# A nanobody against toxin CcdB, substitution by substitution

We began with a 121-residue nanobody, modelled with its CDR3 loop and neighbouring framework lying against toxin CcdB from Betaproteobacteria. Every structure and binding effect here was computed, not measured.

The target: MTQFDACVNPQPGSRQFIPCVLDVQSALTDQLGTRLVVPLSRVGVKQVRLPTKLCPVLEVVGEPLVLMPHLAAPMPVRLLKQPVGSLASRAAEITSAMDEVLSGF

The starting nanobody: QLQLVESGGGLVQPGGSLRLSCAASGFTSDNFYDAWVRQPHGKGLEYIATINSAGTSTWYSDSVKGRFTISRDNAKNTLYLQMNSLKPEDTAMYYCARLDIEDDGYYSFYKGQGTQVTVSS

Backbone model:
Amino acid sequence: MTQFDACVNPQPGSRQFIPCVLDVQSALTDQLGTRLVVPLSRVGVKQVRLPTKLCPVLEVVGEPLVLMPHLAAPMPVRLLKQPVGSLASRAAEITSAMDEVLSGF
Amino acid sequence: QLQLVESGGGLVQPGGSLRLSCAASGFTSDNFYDAWVRQPHGKGLEYIATINSAGTSTWYSDSVKGRFTISRDNAKNTLYLQMNSLKPEDTAMYYCARLDIEDDGYYSFYKGQGTQVTVSS
Repeated sequence: MTQFDACVNPQPGSRQFIPCVLDVQSALTDQLGTRLVVPLSRVGVKQVRLPTKLCPVLEVVGEPLVLMPHLAAPMPVRLLKQPVGSLASRAAEITSAMDEVLSGF
Repeated sequence: QLQLVESGGGLVQPGGSLRLSCAASGFTSDNFYDAWVRQPHGKGLEYIATINSAGTSTWYSDSVKGRFTISRDNAKNTLYLQMNSLKPEDTAMYYCARLDIEDDGYYSFYKGQGTQVTVSS
């Protein structure tokens, strides 16, 4: 797992609505045993109005998914077994969305 | 009033085909993602296909890939789902949904009332 890799959501109960999680942790060693991940959610599950800067739409293998940075959580590295692709080409947008959570801009 | 209205459902035999339509009205944005979502009776929602507003990107779940085709007619603001080689497990209420990217910098979500598809001998 590297920063901006998308992985299959390891929790089957939520996978229908959150098919993937995005690794946003910078180039830290695996000594910590966890990665900070952000859910990538399918559109249309809950009726909410979301700011586009906080929750950009990112395509993962052709599927449009909504990043939810405010739901970031640590996840054990051993659960992140099924990478599906990299969103490193969208790094600036992802980083800006994480900044929105911290600074409110 | 913004609306999504599904039509084209019905009873069909296994191996048959149906084409679903979803008419969108009142929407002014050119930037959105449309989806077909189905719900078998007493079960949860399943996302089956998506398409962007330009029609340049599509996604299909593994359960329908190769059998179903999502498309749009932008002149009619209508979303379609062509369903071929239908199986009894395709029996469900079918909804169209839209993630609309509004001019004010927010997303808004909309879902129709659904159309029933029943695949049975």

Numbering ran sequentially along each chain, not by an antibody scheme. The binder's Y107 paired backbones with target L50, while its E102 and D104 formed salt bridges with target R49. Binder Y33 rested on target V57 and P64, and binder Y47 on target F17, R42 and V43.

## The aromatic contacts and their neighbours

Round 1 tried W59A/Y106I/Y107G. W59 had lain against target R42, G62 and E63, Y106 against R49 through P51, and Y107 against L50, T52, C55 and V57. Predicted binding afterwards was far weaker. No reliable pose emerged, perhaps because so much aromatic surface went at once.

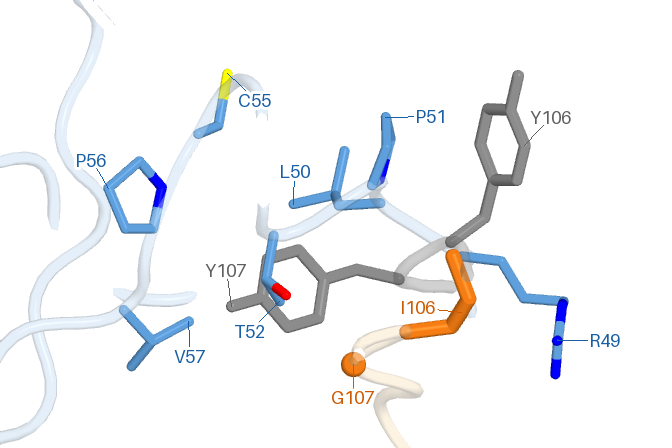
Y107G and Y106I near target R49 through T52, with old side chains gray, new ones orange and target residues blue. The close-ups each come from a single predicted structure, whose polar contacts are dashed; the text goes by what most predictions agree on, which may be fewer bonds.

Round 2 made E102F, replacing a salt-bridge partner of target R49. For binding, it was predicted to be about neutral, so we kept the starting design. The phenylalanine only grazed R49, and some packing elsewhere rearranged. That bridge seemed dispensable, possibly because binder D104 supplied another.

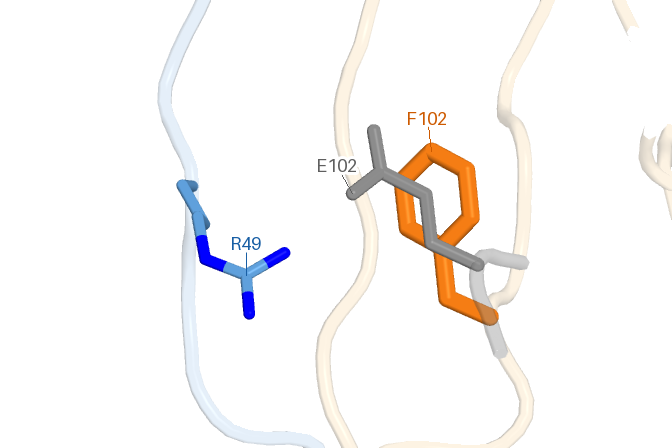
E102F beside target R49, with the old binder laid onto the new pose.

Round 3 combined Y33R/S57P/L99F. Y33 had covered target V57 and P64, S57 had hydrogen-bonded to E59, and L99 had touched V43. The expected effect on affinity was strongly detrimental. The binder could not be placed with confidence; a charge on a nonpolar patch was one possible cause.

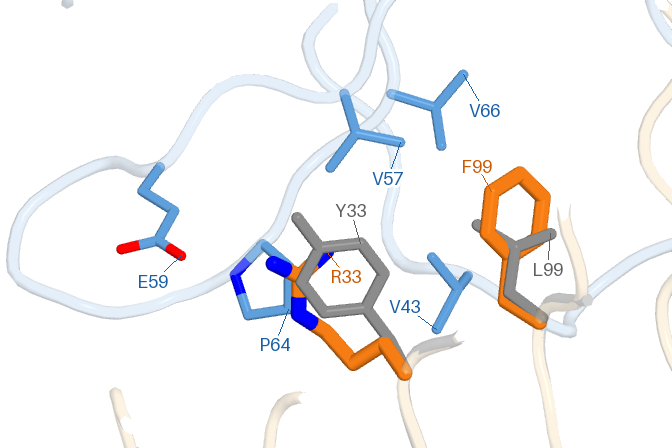
Y33R and L99F, laid onto the earlier pose, near target V43, V57 and P64.

Round 4 brought I101D/Y107P. I101 had only brushed target T52, whereas Y107 paired with L50. Modelled binding went far down against the running best, leaving no trustworthy pose. Proline has no backbone NH to donate, which probably disrupted the pairing, though the aspartate may have contributed.

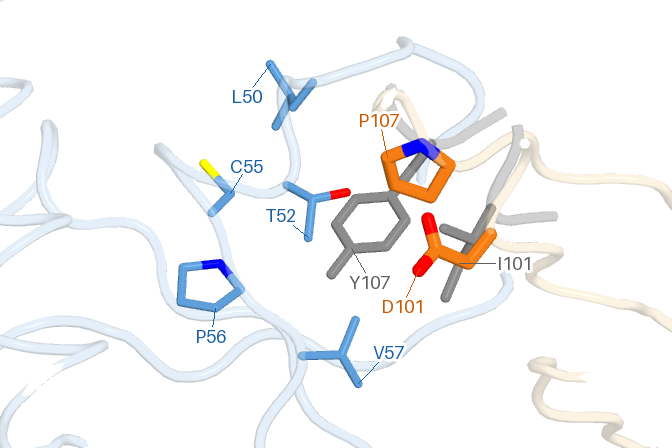
Y107P and I101D near target L50, T52 and C55.

Round 5 tested T58H/W59L/D104Y. T58 had skimmed target G62, W59 had packed there, and D104 had bridged to R49. This binder was a far weaker predicted hit than the running best. Its pose was uncertain, so lost ring packing and lost charge pairing both remained suspects.

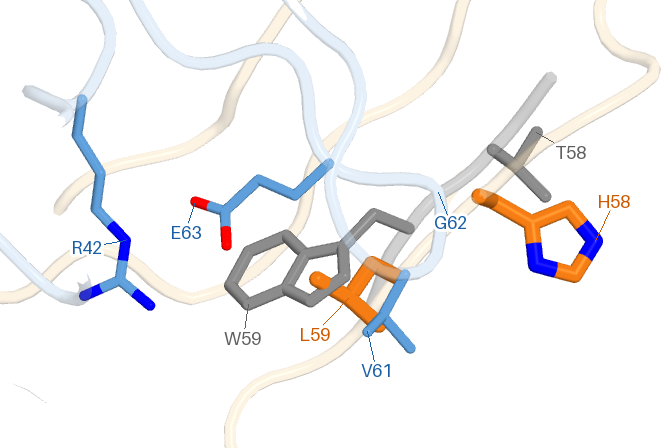
W59L and T58H near target R42, G62 and E63.

Round 6 made Y33A alone, removing the ring over target V57 and P64. Benchmarked against the running best, it ranked far lower for computed binding. No dependable pose remained. With only one substitution, we could infer that this ring helped seat the nanobody, covering a patch that alanine could not reach.

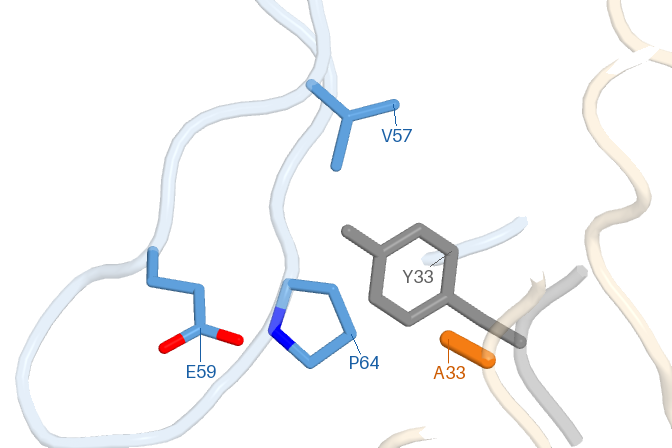
Y33A opposite target V57, E59 and P64.

## CDR3 along target L50

Round 7 paired Y107P/F109I. Y107 had bonded to the backbone of target L50, while F109 touched G44 and hydrogen-bonded to Q47. Binding after these substitutions was predicted to be far weaker. There was no credible pose to inspect, but proline's missing NH again offered an explanation.

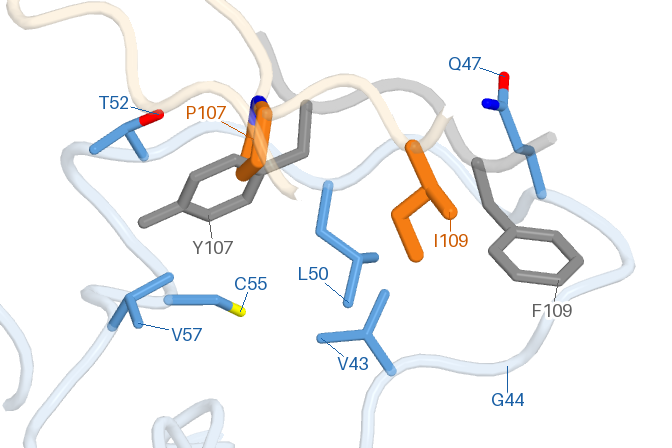
Y107P and F109I near target G44, Q47 and L50.

Round 8 tried Y107Q, replacing the ring that lay across target L50, T52, C55 and V57. For binding to CcdB, it was computed to be beneficial, and it became the running best. Glutamine touched less of the target, yet kept the L50 pairing and packing and a hydrogen bond to the C55 backbone. Apparently a slimmer polar side chain sufficed, though the contacts did not explain the gain.

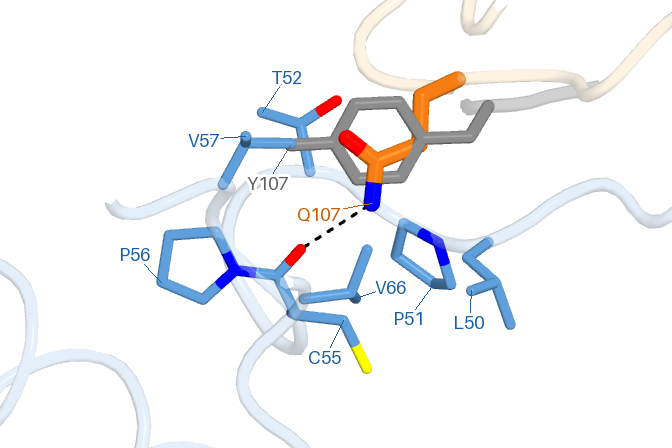
Y107Q among target L50, T52, C55 and V57.

Round 9 added L99M, where leucine had touched target V43. Essentially no effect on affinity was expected, and leucine stayed. Methionine reached target V57 and V66 as well, but its greater flexibility may have offset the extra packing.

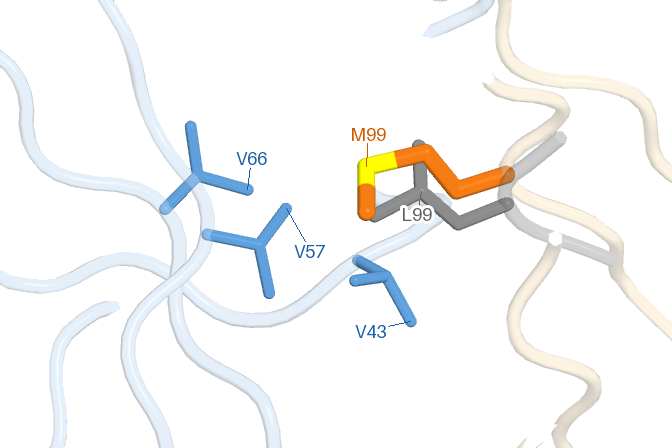
L99M facing target V43, V57 and V66.

Round 10 made T58S/Q107P. T58 had hardly met target G62, while Q107 bonded to L50 and C55. Predicted binding went down against the running best. S58 made no lasting contact, and proline leaned on target C55 and V57 without glutamine's hydrogen bonds, a likely cost.

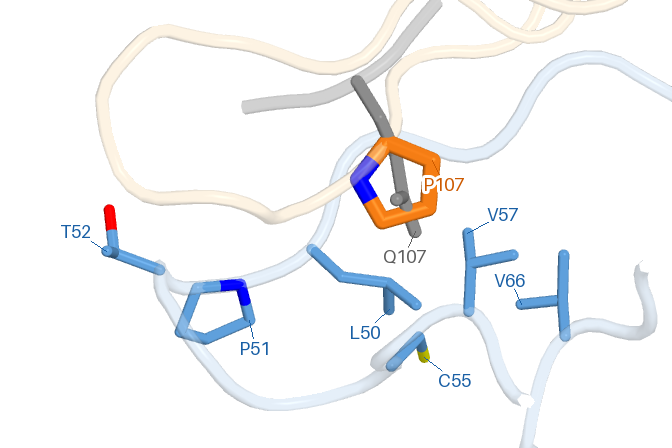
Q107P near target L50, C55 and V57.

Round 11 isolated Q107P, at that same contact with target L50 and C55. This binder was a weaker modelled hit than the running best. The pose shifted, and proline again traded hydrogen bonds for packing. So proline alone was enough to hurt, plausibly by breaking the backbone pairing.

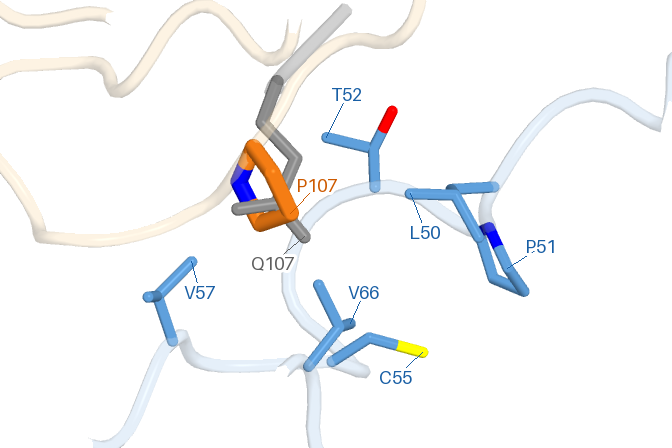
Q107P beside target L50 through T52, C55 and V57.

Round 12 combined D30S/S57K/Q107L. D30 had no stable contact, S57 had bonded to target E59, and Q107 to L50 and C55. Against the running best, the variant ranked far higher for predicted binding, and all three substitutions were carried forward.

Leucine kept the backbone pairing and nestled against target L50, T52 and V66, while neither S30 nor K57 held a steady contact. The framework also resettled: binder A35 met target V43, and binder V37 and L45 met F17, although binder Y33, Y47 and T50 lost contacts. Nonpolar packing may have helped, as might a less negative binder near target E59 and E63, but no single substitution could take the credit.

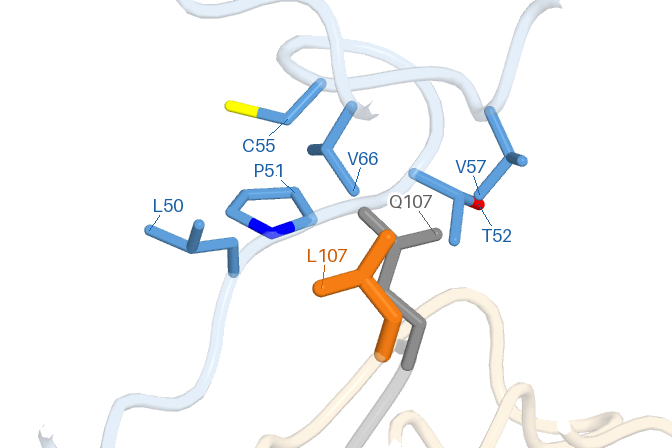
Q107L among target L50, T52 and V66.

## CDR3 along target V45 to V48

Round 13 tried L107Q/F109I. L107 had packed on target L50, T52 and V66; F109 by then paired backbones with V48 and touched V48 and V66. Computed binding afterwards was stronger, making this the running best.

Both backbone pairings survived. Glutamine hydrogen-bonded to target T52 and the C55 backbone, isoleucine fitted along V45 through V48, and binder K111 gained a backbone hydrogen bond to target Q47. A compact, branched side chain may have suited that stretch, though the two substitutions were not separated. F109I had also appeared in round 7, which pointed further suspicion at the proline there.

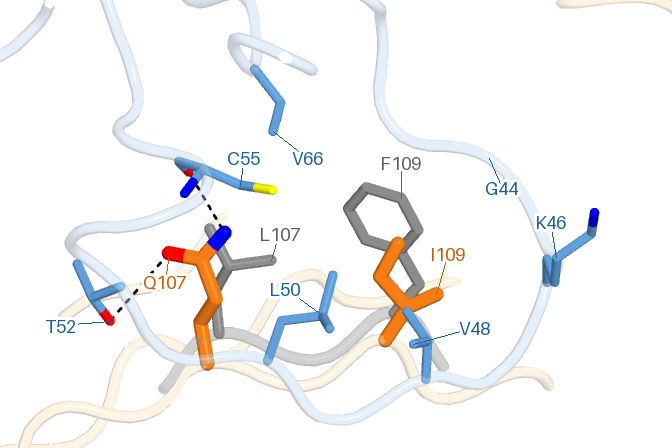
F109I and L107Q near target K46, V48, T52 and C55.

Round 14 made Y106N/Q107N/I109H. Y106 had covered target R49 through P51, Q107 had bonded to T52 and C55, and I109 had lined V45 through V48. For binding, the combination was predicted to be strongly detrimental. N107 preserved glutamine's contacts, but N106 lost target P51, and H109 lost V45 and K46. Thinner nonpolar packing seemed the likeliest reason, since both backbone pairings held.

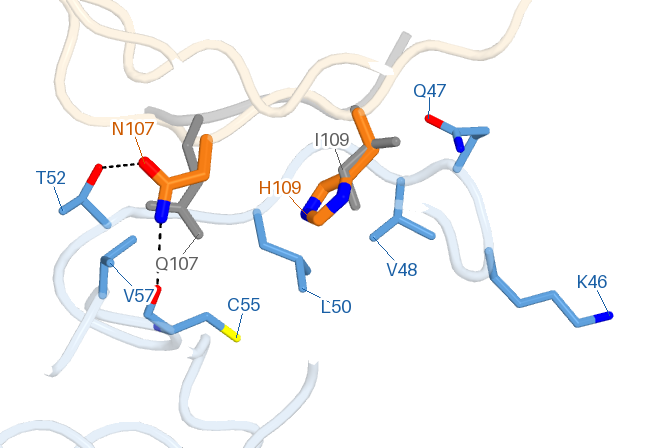
Q107N and I109H near target K46, V48, L50 and T52.

Round 15 tested L99H/I109M, changing the residues on target V43 and on V45 through V48. The expected effect on affinity was detrimental. Histidine touched target V43 and V66, while methionine kept the V48 backbone pairing but none of isoleucine's packing. Either that loss or a polar ring among valines could have been responsible.

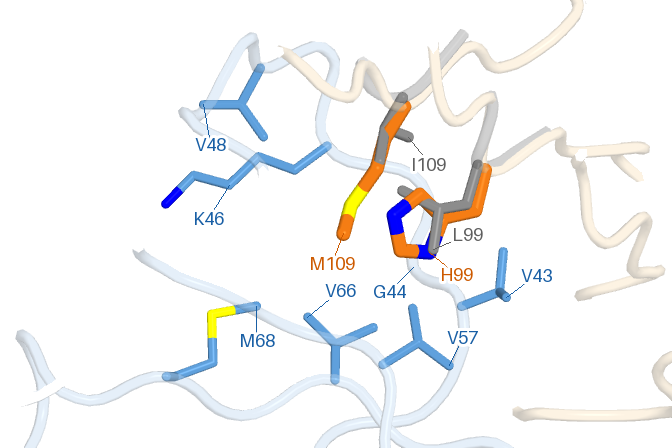
I109M and L99H near target V43, V48 and V66.

## Around target R49

Round 16 brought D104Y/Y106D. D104 had bridged to target R49, and Y106 had lain over R49 through P51. Modelled binding fell far below the running best. Y104 found no steady partner; D106 took up a salt bridge with R49 but gave up L50 and P51. Relocating the charge apparently could not make up for the lost packing.

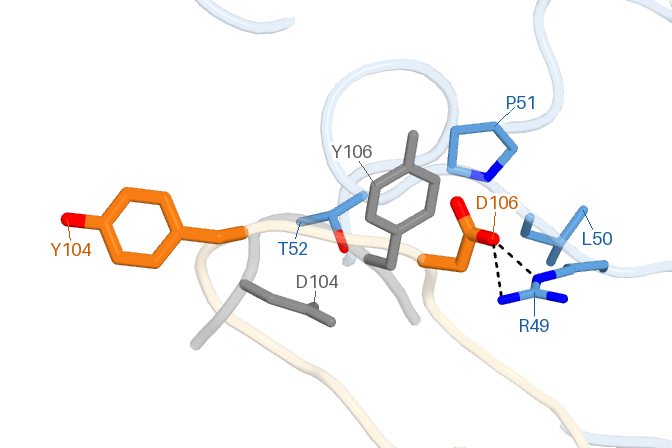
Y106D and D104Y beside target R49 through T52.

Round 17 combined W59H/L99M/Y106E. W59 had rested on target G62 through P64, L99 on V43, and Y106 on R49 through P51. This binder was a far weaker predicted hit than the running best, with no convincing pose. Since L99M alone had been neutral in an earlier design, replacing the large aromatics was the likelier cause.

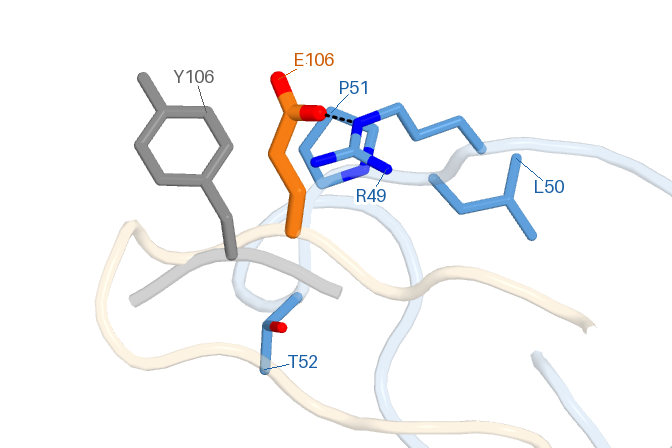
Y106E beside target R49, L50 and P51.

## The whole interface

The overall best came from round 13 and carried D30S/S57K/Y107Q/F109I. Its predicted binding was far better than the starting design's, and its interface was modelled with confidence.

Its sequence: QLQLVESGGGLVQPGGSLRLSCAASGFTSSNFYDAWVRQPHGKGLEYIATINSAGTKTWYSDSVKGRFTISRDNAKNTLYLQMNSLKPEDTAMYYCARLDIEDDGYQSIYKGQGTQVTVSS

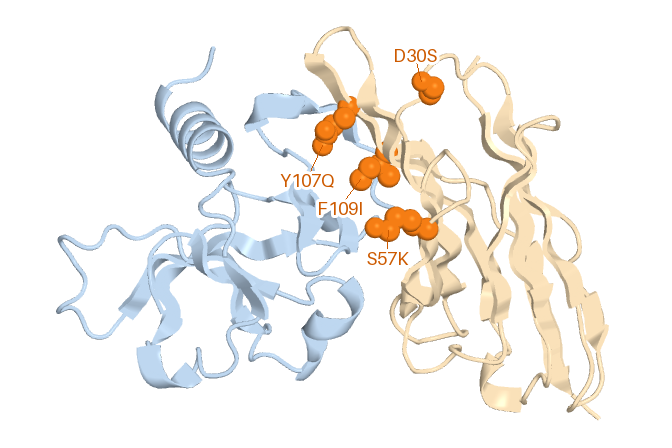
The final complex, with the target pale blue, the binder pale orange and side chains that differ from the start as orange spheres.

So what did CcdB want? The predictions favored a CDR3 that paired backbones with it: binder G105 with target T52, position 107 with L50, and 109 with V48. Glutamine or leucine served at 107, and the best design placed isoleucine at 109.

They also favored binder Y33 over target P64 and a nonpolar leucine or methionine at 99 against V43. On evidence from combined substitutions only, they favored keeping the binder's W59 and Y106 rings, and its D104 opposite target R49. D30S and S57K accompanied a large predicted gain without steady contacts of their own.

What the predictions advised against was proline at 107, stripping the ring from 33, and trading the packing side chains at 59, 106 or 109 for polar ones.